The target is an archaeal protein of the RidA family, possibly just one domain of it, and the binder is a nanobody (VHH). The site consists mostly of target loops, with a stretch of helix and a little strand alongside.

Target sequence: MKKEAVKTGPAPLGLPFSPAVRFGELLFVSGQGPIDKSGKVILGDITTQTKATLENLKRILEAAGSNMDCVLQTTVYLRDLAEYSGMNEAYSSFFHDPKPARTTVQAGNLLFGMKVEVQGIAYVPEKQKQ

Starting nanobody: QVQLVESGGGMVQPGGSLRLSCAASGFVFEDFYMSWVRRAPGKGPEWVSIILGGFNYINYADSVKGRFTISRDNAKNTLYLQMNSLKPEDTALYYCAAELMPYVFNHWGQGTQVTVSS

This is the structural model for those sequences.
């Protein structure tokens, strides 16, 4: 059994990391942030940025044949822990029971001045025979 | 809107040289990894080279090391590929691609044709 990079476009681009890696049923997703399709940070409060971040996580999961209900663990990086409640408000609408395991920590800094970054570990459900 | 437009392709004899350009707009160019990818006739896409704008990270596929040089001009939002000692095996449609680390979005140009034959 060998790890495989998730395809997020027509071909690999030679990056020093993968957007996500699959190993057997497990899926390891690189940290996601509140970035739009043009590569710009979505400016706004913690609620806005958390929603945008989790929409990006959802998108990469679905590209890999997974979904938000398959998330086993998240790691939430906040630039400021004082925004924990606002993050929870947006976060709670993205997951059904049973909820993923979670760690939340304050980062010293985040790329591009983001308020939040979320990394995920998920499983890839078996497809039914077509 | 994000645009990547390749140019500089053409026909060249084996051993010759070409310089490809990729004009970029609609994003913060220096924040993106920029790559060249090629598709030879009847084959799947093959990664050729990558360069990061904010760091001097450069890498090449083994098949082109020592012959191709990637570079970028952040003031002109332009990516380059200098191709020397061209071989018939280098014949392909060459695409410019961009990706923002560490995110799911990537962007592709339309490609420029390079043909290496006698």
């Amino acid at each position: 059994m060998k790890k495989e990079a998730v395809k997020t476009g027509p071909a690999p681009l030679g990056l020093p990391f993968s957007p996500a890696v699959r190993f057997g049923e497990l899926l390891f997703v690189s940290g996601q942030g509140p970035i739009d399709k043009s590569g710009k940070v979505i400016l706004g409060d913690i609620t806005t940025q958390t929603k945008a971040t989790l929409e990006n996580l959802k998108r990469i999961l679905e590209a890999a044949g997974s979904n938000m209900d398959c998330v086993l663990q998240t790691t939430v990086y906040l630039r400021d822990l004082a925004e924990y409640s606002g993050m929870n408000e947006a976060y709670s609408s993205f997951f059904h029971d049973p909820k993923p395991a979670r760690t939340t920590v304050q980062a010293g800094n985040l790329l591009f001045g983001m308020k939040v970054e979320v990394q995920g570990i998920a499983y890839v459900p078996e497809k039914q025979k077509q | 809107q994000v645009q990547l437009v390749e140019s500089g392709g053409g026909m060249v004899q084996p051993g010759g040289s070409l310089r490809l350009s990729c004009a970029a707009s609609g994003f913060v160019f220096e924040d993106f990894y920029m790559s060249w990818v090629r598709r030879a006739p009847g084959k799947g896409p093959e990664w050729v080279s990558i360069i990061l704008g904010g760091f001097n990270y450069i890498n090449y596929a083994d098949s082109v090391k020592g012959r191709f040089t990637i570079s970028r001009d952040n003031a002109k939002n332009t990516l380059y590929l200098q191709m020397n000692s061209l071989k018939p095996e280098d014949t392909a449609l060459y695409y410019c691609a961009a990706e923002l680390m560490p995110y799911v979005f990537n962007h592709w140009g339309q490609g420029t044709q390079v043909t290496v034959s006698s």

Numbering runs sequentially along each chain and follows no antibody scheme. The main target loops span T8 to P19, S30 to K40 and L111 to M114. The helix supplies N56, R59 and I60, and the strand supplies E117.

Every structure and outcome here is a computed view of the interface, and none is a lab measurement. Each mutant is made from and compared with the template, meaning the best nanobody so far.

## Mutant 1: H107D

For the H107D variant, the predicted strength of binding shrinks sharply. In the template, H107 of CDR3 hydrogen-bonds to the backbone of target K37. With aspartate there, the nanobody can't be placed reliably, so there are no new contacts to read. Possibly the shorter, acidic side chain can't supply that bond. The template keeps H107.

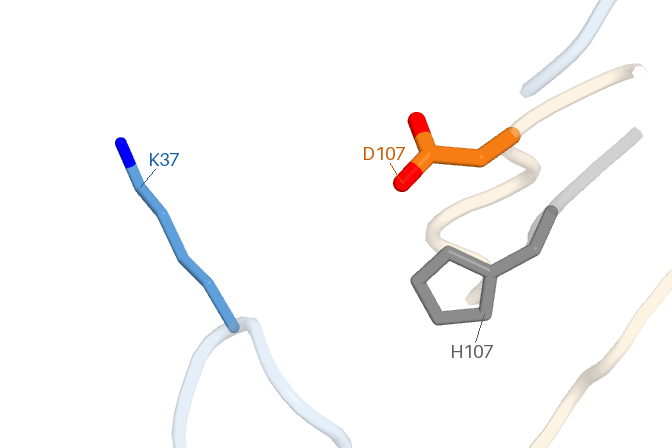
H107D is shown beside target K37, with the old side chain gray, the new one orange and the target blue. Dashes in these pictures mark polar contacts in a single prediction; only those that persist from model to model count as bonds in the text.

## Mutant 2: M101I

The computed call on M101I is neutral for binding. The CDR3 methionine rests against target F17 and L111. Isoleucine meets target F112 instead, while nanobody F55 picks up L111. This looks like an even trade of hydrophobic contacts, and the template stays as it is.

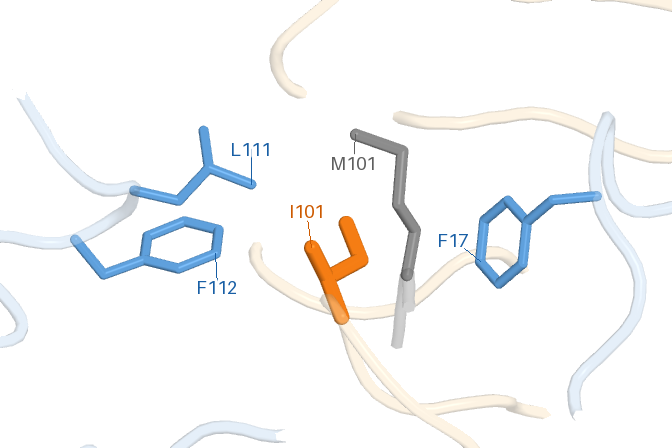
M101I is shown with target F17, L111 and F112.

## Mutant 3: D31N/V104G

D31N/V104G appears highly beneficial to predicted binding. In CDR1, N31 keeps the aspartate's contact with target F112 and adds a hydrogen bond to the target's G39 backbone. In CDR3, V104 lies against target I60, whereas glycine only grazes target T8.

Nearby, nanobody F27 gains contact with target S38, and nanobody V28 pairs backbone to backbone with S38 and touches target G39. Nanobody L100 lets go of target F112. Closer seating of CDR1 could explain the gain, but neither change is tested alone, so neither gets the credit. Both go into the template.

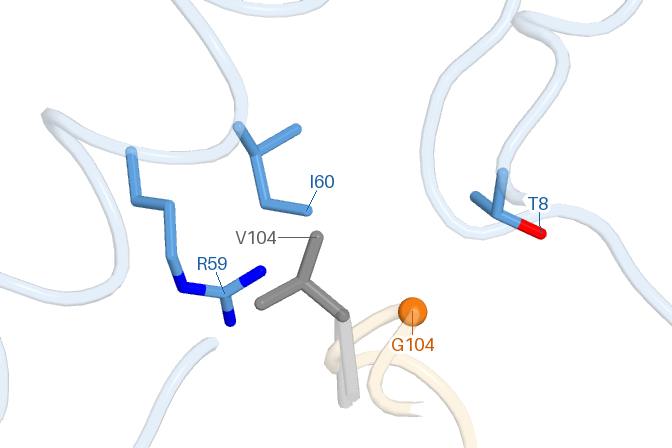
V104G is shown with target T8, R59 and I60.

## Mutant 4: F27S/F105Y

F27S/F105Y seems to leave modelled affinity about intact. In CDR3, Y105 retains the phenylalanine's contacts with target D36, K37 and R59 and adds hydrogen bonds to N56 and R59. Serine at 27, meanwhile, gives up most of the contact with target S38. A gain and a loss may cancel, or both may be minor. Neither change is kept.

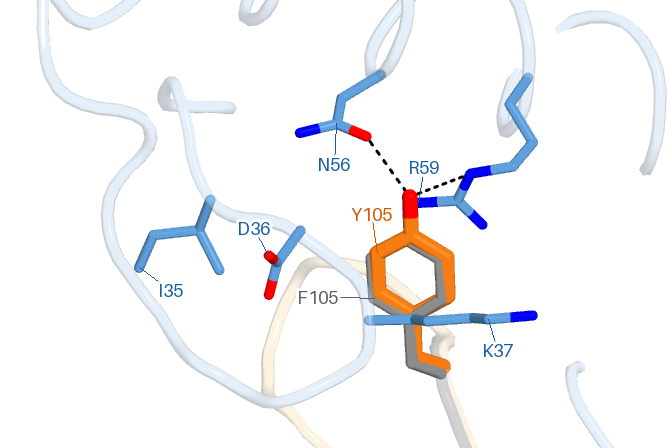
F105Y is shown with target I35, D36, K37, N56 and R59.

## Mutant 5: E99I

On this prediction, E99I would make binding weaker. E99 in CDR3 lies against target L13 and L15 and hydrogen-bonds to T8. Isoleucine still touches the leucines but can't make the bond. Nanobody S35 and A97 also stop packing against target L13, and nanobody Y103 leaves target N56. I suspect the branched, nonpolar side chain disturbs the local fit. E99 stays.

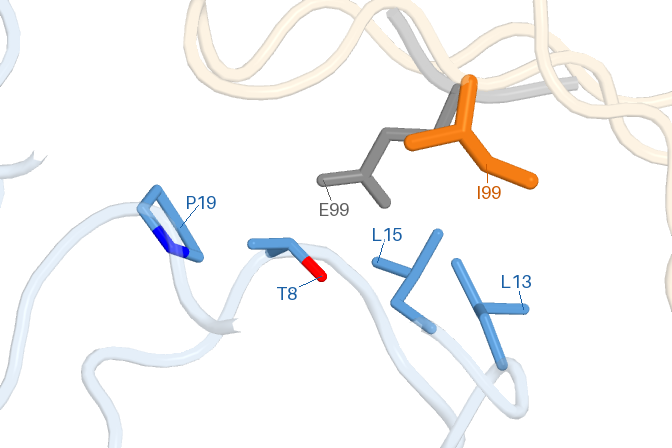
E99I is shown with target T8, L13, L15 and P19.

## Mutant 6: S35D

I'd call S35D a predicted loser for binding the target. The CDR1 serine hydrogen-bonds to the backbone of target L13. Aspartate still touches L13 but bonds to the G14 backbone instead. The nanobody also loses W47's bond to target L13, E99's bond to target T8 and Y33's contact with target P16. A small hydroxyl, which can donate a hydrogen bond, probably suits this loop better than a carboxylate. S35 stays.

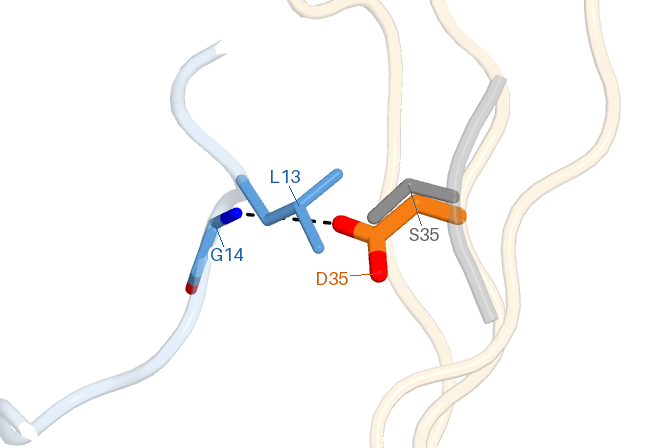
S35D is shown with target L13 and G14.

## Mutant 7: V28Q/F32E

For V28Q/F32E, the expected strength of binding drops steeply. Both CDR1 residues normally cover one target loop, V28 at G39 and K40 and F32 at S38 and G39, and V28 also has its backbone bond to S38. The mutant yields no trustworthy binding arrangement. Making this nonpolar patch polar may be the cause, though this mutant alone can't divide the blame. The template is unchanged.

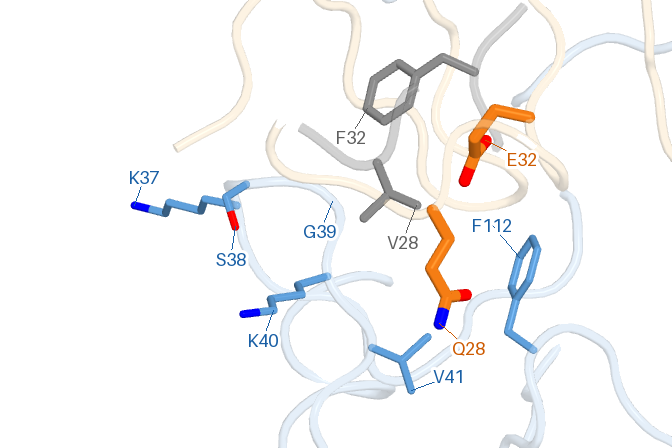
V28Q/F32E is shown with target K37 through V41 and F112.

## Mutant 8: I50H/F105E

For I50H/F105E, the computed call on binding is strongly unfavorable. I50 in CDR2 contacts target G14 and L15, while histidine bonds to the G14 backbone and loses L15. F105 spreads across target D36, K37 and R59, while glutamate merely brushes K37. Nanobody M101 also loses target L15.

The nearby positive charges apparently don't make an acid a good substitute for the ring, but either change could drive the loss. Both are dropped.

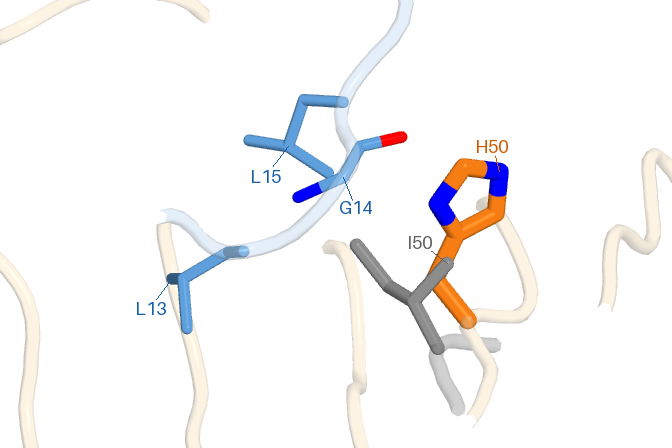
I50H is shown with target L13, G14 and L15.

## Mutant 9: F32E

F32E alone appears detrimental to modelled binding. The ring's contacts with target S38 and G39 dwindle to a faint touch on G39, and nanobody V28 and N31 lose their hydrogen bonds to that loop. New contacts elsewhere don't compensate, so F32 probably helps seat its CDR1 neighbors, and it stays. The fall is smaller than in mutant 7, suggesting that V28Q adds harm there.

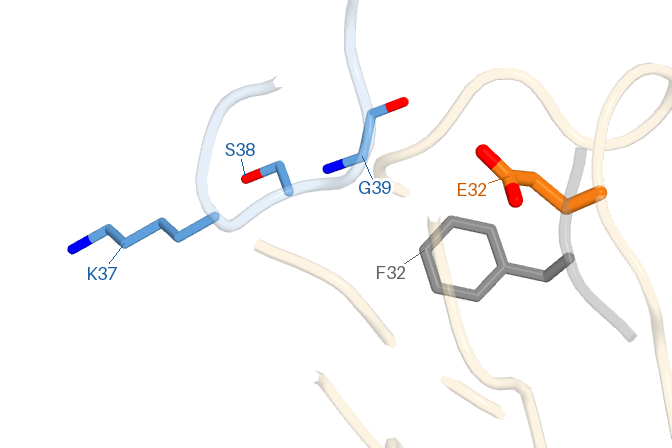
F32E is shown with target K37, S38 and G39.

## Mutant 10: F27R

F27R seems to diminish predicted affinity. F27 in CDR1 leans on target S38, but arginine finds no lasting partner. Nanobody V28 loses its backbone bond to S38, and nanobody Y103 loses its bond to target G33 and its contact with N56. Since serine is tolerated here alongside F105Y, the trouble may be arginine's length and charge as much as the missing ring. F27 stays.

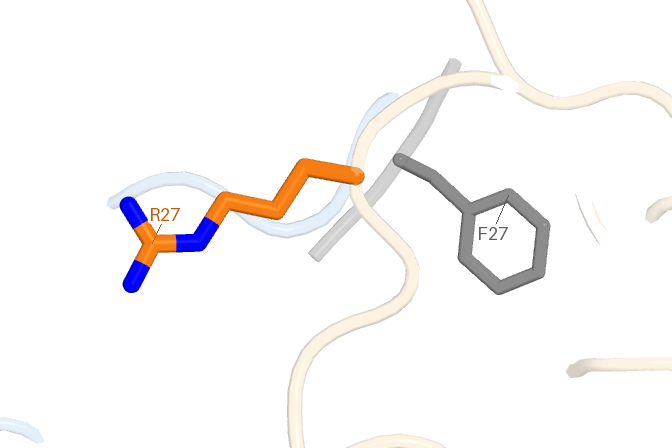
F27R is shown with the old binder laid onto the new pose and no target residue close enough to draw.

## Mutant 11: N106V

On this prediction, N106V would weaken binding. N106 in CDR3 hydrogen-bonds to the backbone of target T8, whereas valine only skims T8 and L13. It seems to surrender a polar interaction without earning useful packing in return. The template keeps N106.

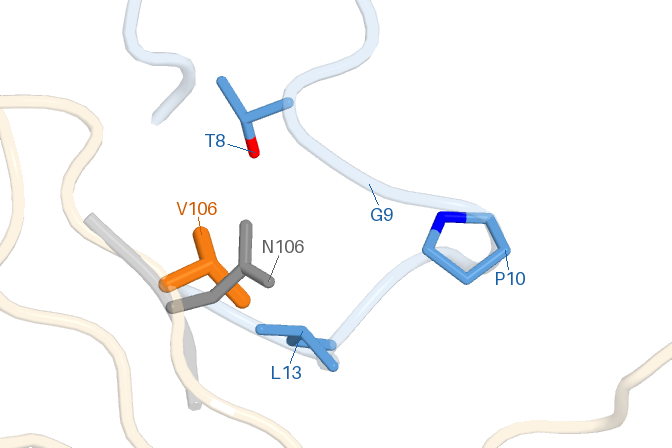
N106V is shown with target T8, G9, P10 and L13.

## Mutant 12: P102Y

I'd call P102Y a big predicted winner for binding. The CDR3 proline touches target F17 and S30, and its backbone bonds to Q32. Tyrosine lacks that bond but keeps F17 and S30, extends to G31, L111 and E117, and hydrogen-bonds to E117. The ring probably fills space that proline leaves open, bringing its hydroxyl to the target's carboxylate.

Nanobody Y33, M101 and Y103 gain target F17, F112 and G31, respectively. M101 loses target L15, and nanobody E99 loses target L13 and its bond to T8, so that bond looks dispensable here. P102Y joins the template.

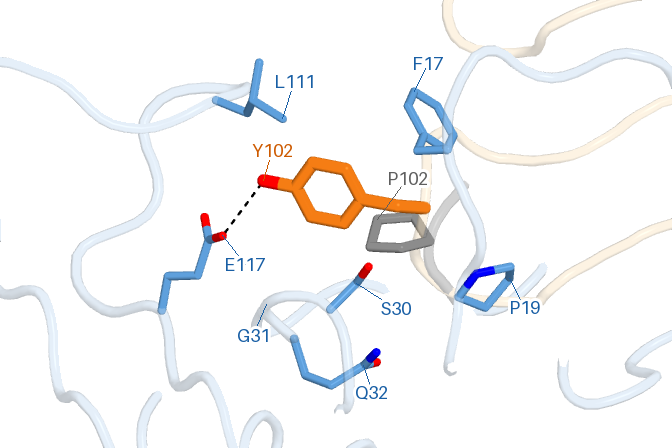
P102Y is shown with target F17, P19, S30, G31, Q32, L111 and E117.

## Mutant 13: F32Y/E99D

For F32Y/E99D, the computed strength of binding shrinks greatly. Y32 keeps the phenylalanine's contacts with target S38 and G39 and adds a bond to the K37 backbone. D99 touches target L13 as well as the L15 that glutamate reaches. These contacts don't explain the drop, and I can't assign it to either change. Neither is kept.

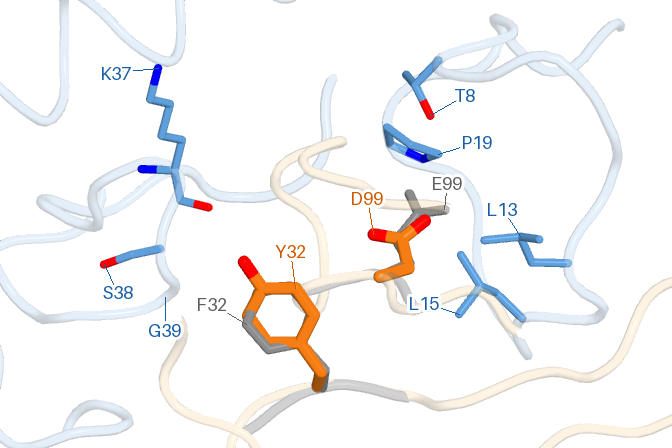
F32Y/E99D is shown with target T8, L13, L15, P19, K37, S38 and G39.

## Mutant 14: Y103L

The predicted effect of Y103L on binding is very unfavorable. Y103 in CDR3 contacts target G31, Q32, I35 and M114. Leucine retains Q32, I35 and the bond from its own backbone to target R59, but loses G31 and M114. The site seems to need tyrosine's reach or flat shape. Y103 stays.

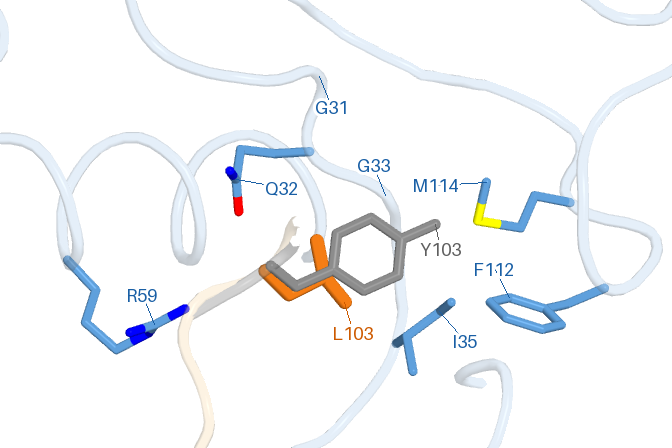
Y103L is shown with target G31, Q32, G33, I35, R59, F112 and M114.

## Mutant 15: L52Y

L52Y appears beneficial to modelled binding. Neither leucine nor tyrosine at this CDR2 position touches the target consistently. Nanobody H107 gains packing against target K37, while nanobody Y102 loses packing against target E117 but keeps its hydrogen bond. The effect may be indirect, as the contacts offer no clear reason. L52Y joins the template.

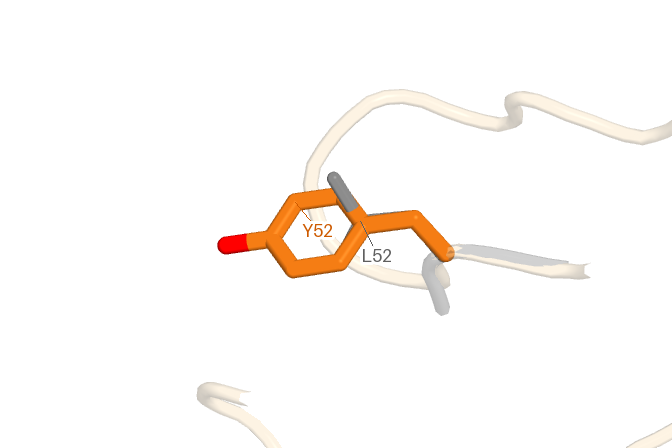
L52Y is shown with no target residue near enough to draw.

## What the predictions favor

The best design overall is D31N/L52Y/P102Y/V104G, which has a confidently modelled interface and is predicted to bind far better than the start.

Final nanobody: QVQLVESGGGMVQPGGSLRLSCAASGFVFENFYMSWVRRAPGKGPEWVSIIYGGFNYINYADSVKGRFTISRDNAKNTLYLQMNSLKPEDTALYYCAAELMYYGFNHWGQGTQVTVSS

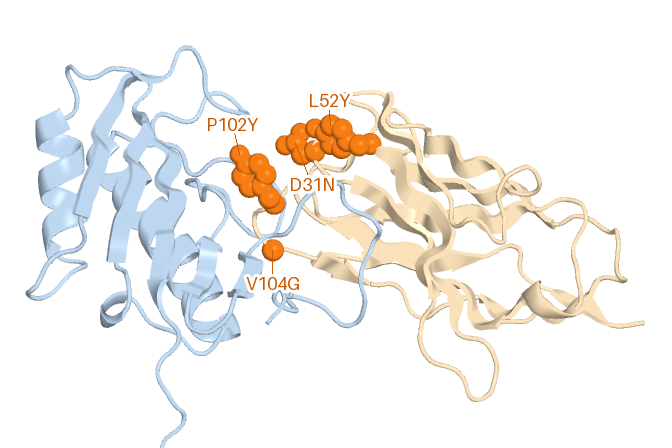
The whole final complex is shown with the target pale blue, the binder pale orange and the side chains that differ from the start as orange spheres.

In CDR3, the predictions favor tyrosine at 102, reaching target F17, L111 and E117, and at 103, reaching target G31 and M114. They also favor side chains that bond to the target's backbone, namely N106, H107 and, in CDR1, the small S35. A ring at 105 looks useful, though it is only varied in pairs, and position 101 accepts methionine or isoleucine.

Against target S38 and G39, the favored CDR1 surface is largely nonpolar, with F27, V28 and F32. N31 and G104 are supported as a pair, and Y52 helps without steady contact.

I'd avoid acids at 32, 35 and 107, arginine at 27, leucine at 103 and valine at 106. I'd also keep E99 and I50, since every mutant replacing either is predicted to bind more weakly, even the conservative-looking F32Y/E99D.